# Mutating a minibinder against a Rap1a domain protein

The target is a Rap1a immunity protein domain-containing protein from an unclassified Pseudomonas.

Target sequence: MKAWTIGTGLLIFAVSGNALAMDGNGLLKACQGAVRFSDTRVMDDEFSSGYCFGVLQTVGEMMVVINPILKPEKQVCAPKGMTNEQAARITVKYLKENPSKLHQDGSSLVVFALLDSYPCMPNH

Starting binder: MNIFEYIYEAAENLSPEELIEVIEVAYKRELKFLDKHGMKEEAKAYKKQFKSFKKKIKKKLKKKK

Computed backbone of the complex, before any changes:
């Protein structure tokens, strides 16, 4: 049992479901933790960082399937080699710049953040 | 709106039925990923969002007919 407390879900389960809110407020908090880890290499909020990277990864994998069927002006053309850390930084920047949208669905906001940075069609 | 609703509105050149099928494929891939990584609360939220999406779209299609 001693290994179960090191980076385990038990500590994460002690955090209320409010820390995992599926809107932009929860996403911003989580991805700020992920960026702090990327900047300092100190994992001070393992749960938040895992949540952020998990959401970014799942949205990214969904976009592989979906992007080809979107209207051209809604398609995301992310650079090859973009990491989840870079996506987290882009997401944090977008959320901070758009506080009026923080009540919206977190996964949708990730798409909006990526679209803002990497449109396949420049603004027309 | 949730991400599935967004994709439905942002897509082009597919029938409503085809589009729901593509979105469901993407949903199932994402759900598998969440389950694999032990993200149970996120998986529950995605299931709820997908169910809500399908209900809304079926309602819209009924009104158009």
């Amino acid at each position: 049992m001693k290994a179960w407390t090191i980076g385990t879900g038990l500590l994460i389960f002690a955090v209320s479901g409010n820390a995992l809110a599926m809107d932009g407020n929860g996403l911003l908090k989580a991805c700020q933790g992920a960026v702090r880890f990327s900047d300092t290499r100190v994992m001070d909020d393992e749960f938040s960082s895992g949540y952020c990277f998990g959401v970014l990864q799942t949205v990214g994998e969904m976009m592989v399937v979906i992007n080809p069927i979107l209207k051209p002006e809604k398609q995301v053309c992310a650079p090859k080699g973009m990491t989840n850390e870079q996506a987290a930084r882009i997401t944090v920047k977008y959320l901070k710049e758009n506080p009026s949208k923080l009540h919206q669905d977190g996964s949708s906001l990730v798409v909006f953040a990526l679209l803002d940075s990497y449109p396949c069609m420049p603004n027309h | 709106m949730n991400i599935f609703e967004y994709i439905y509105e942002a897509a082009e050149n597919l029938s409503p039925e085809e589009l729901i099928e593509v979105i469901e494929v993407a949903y199932k891939r994402e759900l598998k990923f969440l389950d694999k990584h032990g993200m149970k609360e996120e998986a529950k939220a995605y299931k709820k969002q997908f169910k809500s999406f399908k209900k809304k779209i079926k309602k819209k299609l009924k009104k158009k007919k």

All structures and changes in binding here are computed predictions for each variant, not measurements.

## 1. Positions 10 and 41

What happens if the binder takes A to L at position 10 and E to L at position 41? The modelled interface deteriorates sharply. In the starting design, our first parent, A10 makes a backbone hydrogen bond with target K71 and touches target K74, while E41 rests on target L20. The mutant cannot be placed reliably on the target, so contacts cannot tell us which mutation is responsible. Neither is kept.

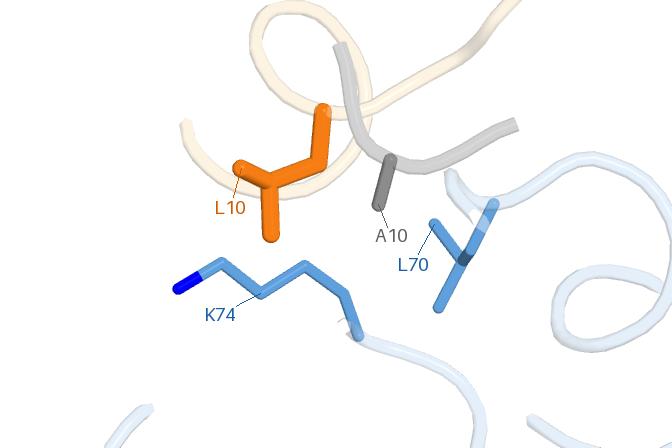
A to L at position 10 near target L70 and K74, with the old side chain gray, the new one orange and target residues blue. Throughout, dashed lines are the polar contacts of just the one model drawn; the discussion ignores those that don't recur across predictions.

## 2. Position 16

Does P to D at position 16, in the second helix, matter? The modelled interface holds steady. Neither side chain has a lasting contact with the target. Binder L34 and M39 lose their contacts with target T58 and G54 at no evident cost. The parent stays.

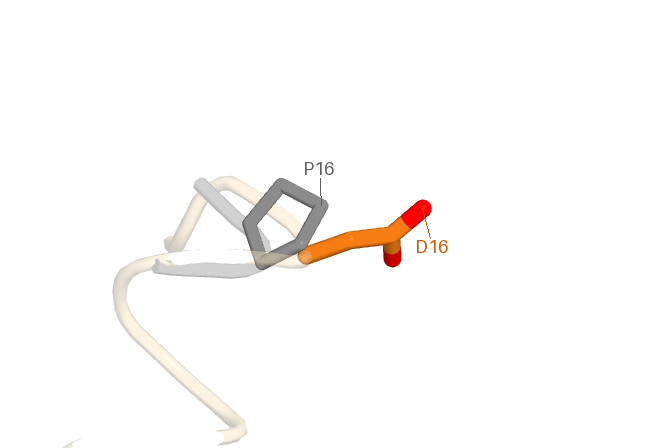
P to D at position 16, with no target residue near enough to draw.

## 3. Positions 13 and 42

How about N to D at position 13 with E to I at position 42? The modelled interface improves, and this mutant becomes the parent. Loop position 13 stays clear of the target. In the third helix, E42 touched target Y51, whereas I42 also reaches target G54 and V55. A branched hydrocarbon plausibly suits this largely nonpolar patch better than a carboxylate, though neither mutation is tested alone.

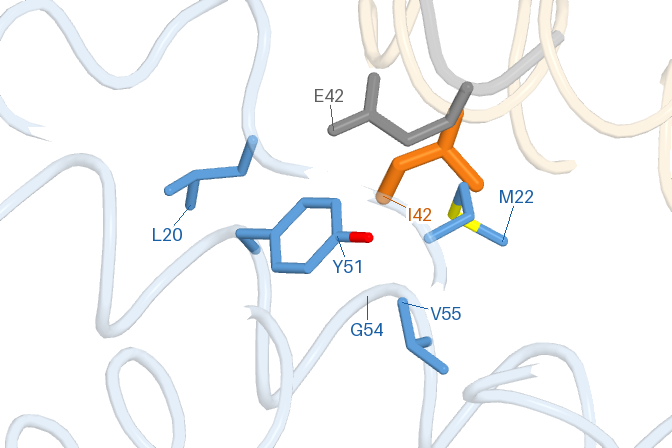
E to I at position 42, with target L20, M22, Y51, G54 and V55.

## 4. Positions 6 and 49

What would you expect from Y to M at position 6 and Q to N at position 49? Together they make the modelled interface deteriorate, and both are dropped. In the first helix, M6 keeps the tyrosine's contacts with target V111 and F112 and adds target S108. In the third, Q49 hydrogen-bonded to target D105, which the shorter N49 only grazes. That lost bond may be the cost, but binder I3 and Y46 also lose packing, and either mutation could contribute.

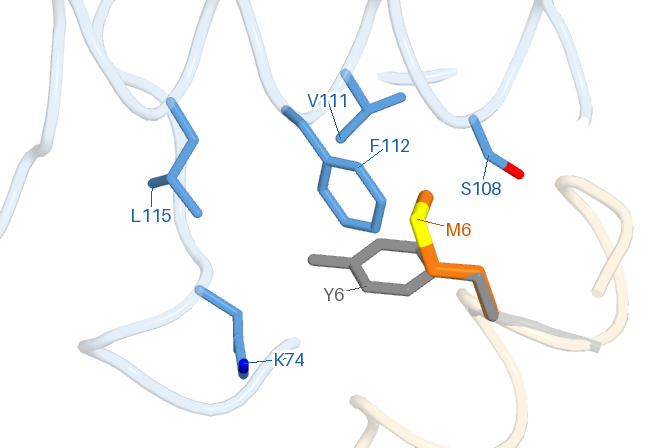
Y to M at position 6, with target S108, V111 and F112.

## 5. Position 14

What does L to V at position 14 do? The modelled interface deteriorates, so leucine stays. Both side chains lean from a loop onto target I69, and the contacts alone do not explain the difference. Perhaps the shorter valine covers that isoleucine less well.

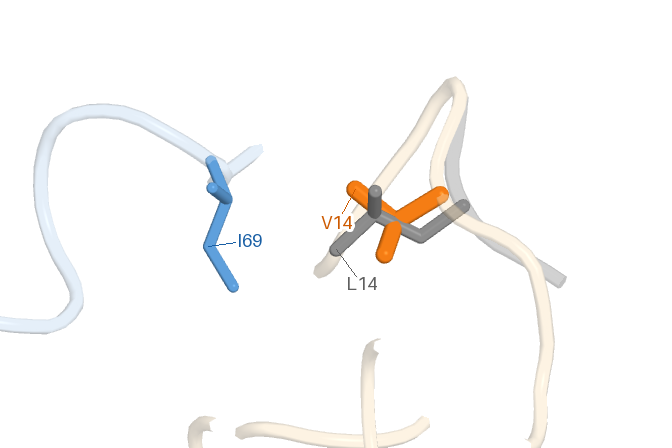
L to V at position 14, beside target I69.

## 6. Position 46

How does Y to L at position 46 fare? Here the modelled interface deteriorates, and the parent is retained. From the third helix, Y46 lies against target M22, T58 and S107 and hydrogen-bonds to that serine. Leucine keeps only target T58, and contacts along the binder's first helix shift too. The site appears to favor both the ring's reach and its hydroxyl.

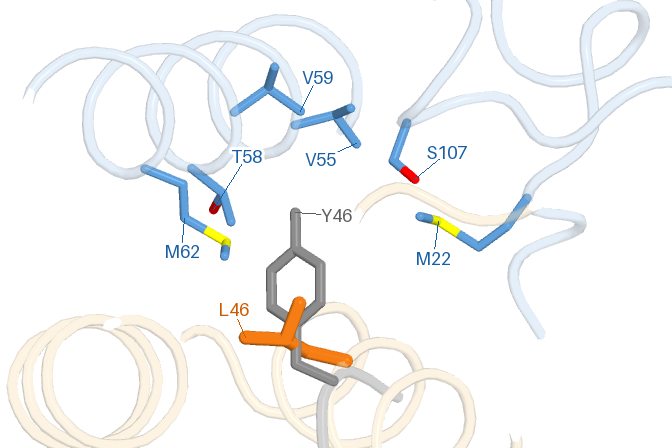
Y to L at position 46, with target M22, T58, M62 and S107.

## 7. Position 45

And next door, A to K at position 45? The modelled interface is about as good as before. Lysine keeps alanine's contact with target M22, adding a salt bridge to target D105 and a hydrogen bond to target S107. The cost of ordering a flexible side chain and stripping away its water may cancel those gains. Alanine stays.

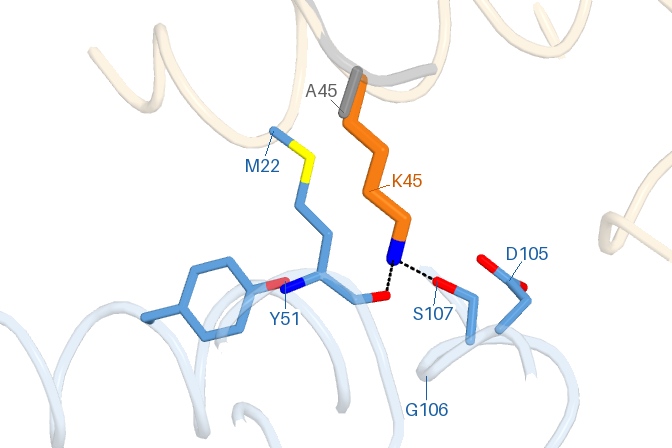
A to K at position 45, with target M22, D105 and S107.

## 8. Position 41

What does E to L at position 41 do alone? It leaves the modelled interface about level and is not kept. This third-helix glutamate only brushed target N18, while leucine settles against target F47. A new hydrophobic contact evidently need not bring a benefit.

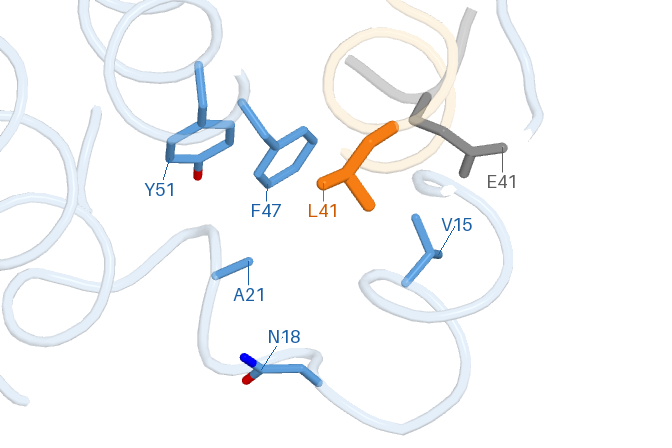
E to L at position 41, with target N18, F47 and Y51.

## 9. Position 23

Where does I to V at position 23, in the second helix, take us? The modelled interface deteriorates, so isoleucine remains. I23 only grazes target I66, and V23 grazes target M62 and I66, which explains little. Elsewhere, binder R29 leaves target V65 and the binder's N-terminal hydrogen bonds rearrange, so the effect may be indirect, through how the helices sit.

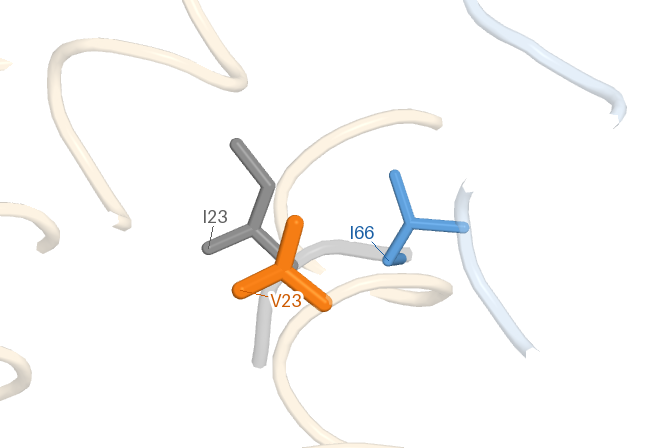
I to V at position 23, near target I66.

## 10. Positions 30 and 65

What follows from E to D at position 30 with K to Q at position 65? The modelled interface improves, and both mutations enter the parent. Position 65, the binder's last, has no stable target contact either way. In the second helix, E30 touched target T58 and M62, while D30 keeps only the threonine. In mutants 4 and 6, E30 came close to target E61, so a shorter acid may ease repulsion between like charges. The binder's N-terminal contacts also shift, and the two mutations' effects cannot be separated.

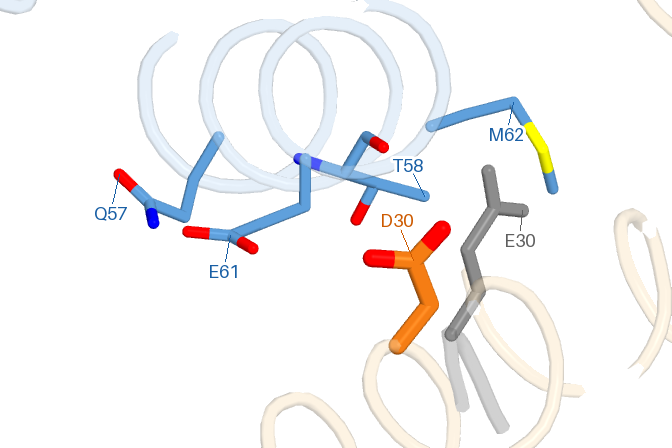
E to D at position 30, with target Q57, T58, E61 and M62.

## 11. Positions 10 and 45

What if we combine A to M at position 10 with A to G at position 45? There is little net change in the modelled interface, and both alanines stay. M10 retains the contact with target K74 and the backbone bond to target K71, which needs no particular side chain. G45, lacking a methyl group, lets go of target M22 without an obvious penalty in this pairing.

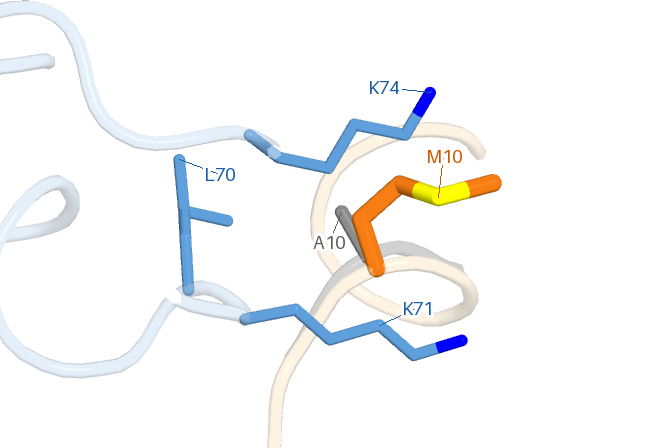
A to M at position 10, with target L70, K71 and K74.

## 12. Position 41

How does E to L at position 41 behave in the current parent? The modelled interface again neither gains nor loses. Leucine trades glutamate's contact with target A19 for target L20 and F47, suggesting that nonpolar packing here counts for little. Glutamate stays.

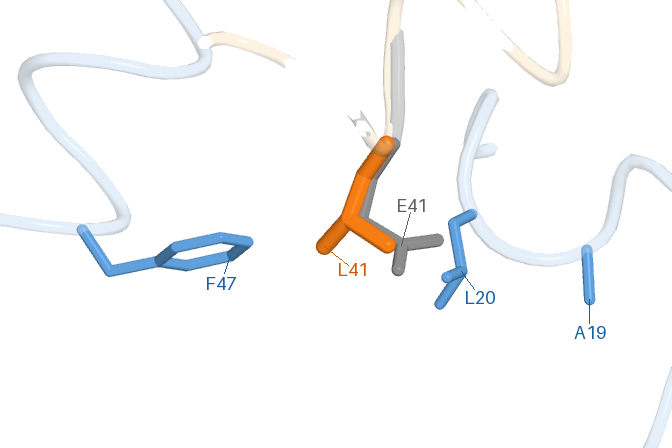
E to L at position 41, with target A19, L20 and F47.

## 13. Position 30

What comes of D to A at position 30? The modelled interface improves, giving a new parent. D30 rested on target T58, whereas A30 meets target M62, as binder F4 now does too. Binder I3 regains backbone hydrogen bonds to target D105 and S108. This time one mutation earns the credit: a small neutral side chain probably fits beside the methionine while removing a negative charge near target E61.

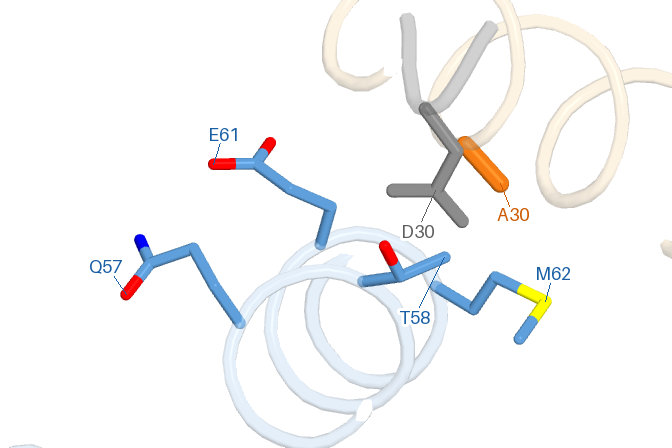
D to A at position 30, with target Q57, T58, E61 and M62.

## 14. Positions 6 and 39

What about Y to L at position 6 with M to H at position 39? The modelled interface comes out much the same, and neither is adopted. Y6 touches target F112 in this parent, and L6 adds target S108 and V111. In the loop, H39 sits on target G54 as methionine did. Both sites seem tolerant, unless opposing effects cancel.

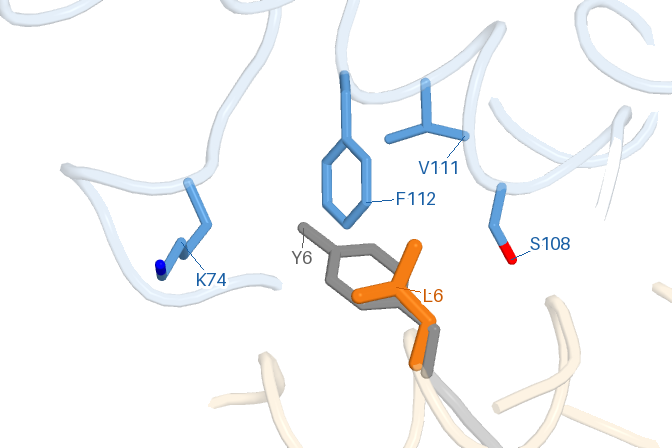
Y to L at position 6, with target K74, S108, V111 and F112.

## 15. Positions 6 and 10

And if Y to L at position 6 comes with A to L at position 10? The modelled interface holds its ground, and the parent stands. L6 again meets target S108, V111 and F112, while L10 preserves alanine's contacts with target K71 and K74. Each mutation from mutant 1 has now been tolerated elsewhere, so that collapse probably depended on their combination or on the surrounding sequence.

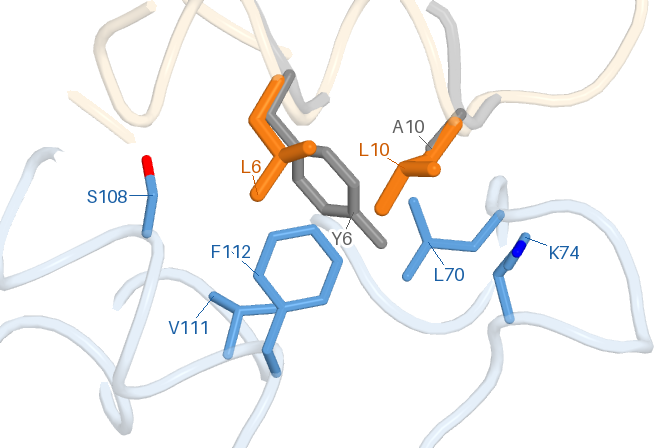
Y to L at position 6 and A to L at position 10, with target L70, K74, S108, V111 and F112.

## 16. Position 2

Does N to S at position 2 make a difference? The modelled interface is essentially unchanged, so asparagine stays. Both residues, just ahead of the first helix, merely skim target D105 and S108, apparently leaving little to gain or lose.

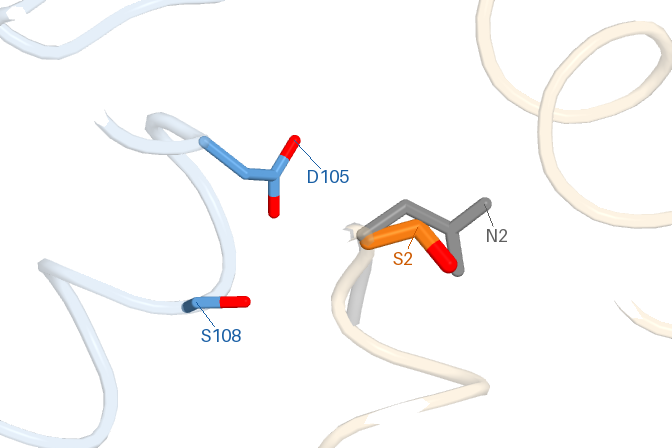
N to S at position 2, near target D105 and S108.

## What does this target want from a binder?

The best design is mutant 13, whose modelled interface is confidently predicted and greatly improved over the start. It carries N to D at position 13, E to A at position 30, E to I at position 42 and K to Q at position 65.

Final binder: MNIFEYIYEAAEDLSPEELIEVIEVAYKRALKFLDKHGMKEIAKAYKKQFKSFKKKIKKKLKKKQ

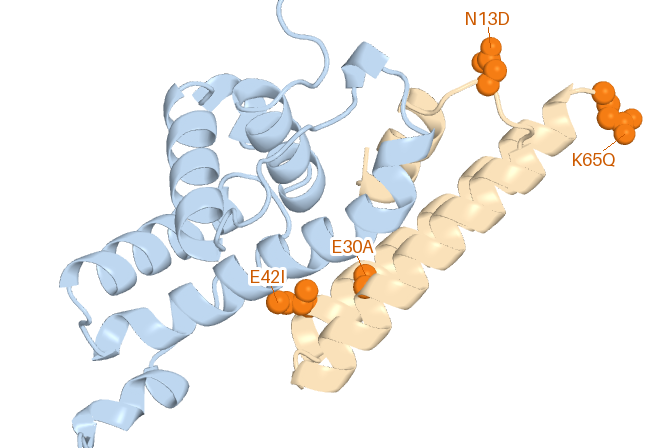
The final complex, with the target pale blue, the binder pale orange and side chains that differ from the start as orange spheres.

The predictions favor nonpolar side chains along the target's helical surface from Y51 to I69. On the binder, that means a small, uncharged residue at position 30 against target M62, leucine at 14 against target I69, and probably isoleucine at 42 against target Y51 and G54. Binder I3, F4, I7 and A26 cover target M62 and I66, though they are never varied.

Around this packing, the predictions favor tyrosine at 46 bonding to target S107 and, less certainly, glutamine at 49 reaching target D105. Backbone bonds from binder positions 10 and 12 to target K71 and I69, and a salt bridge from binder R29 to target E61, also line the final interface.

They argue against an acid at binder position 30, valine at 14 or 23, and leucine at 46, and they suggest caution over pairing leucines at 10 and 41. Extra contacts from positions 6, 41 and 45 bring no predicted gain in the mutants tried.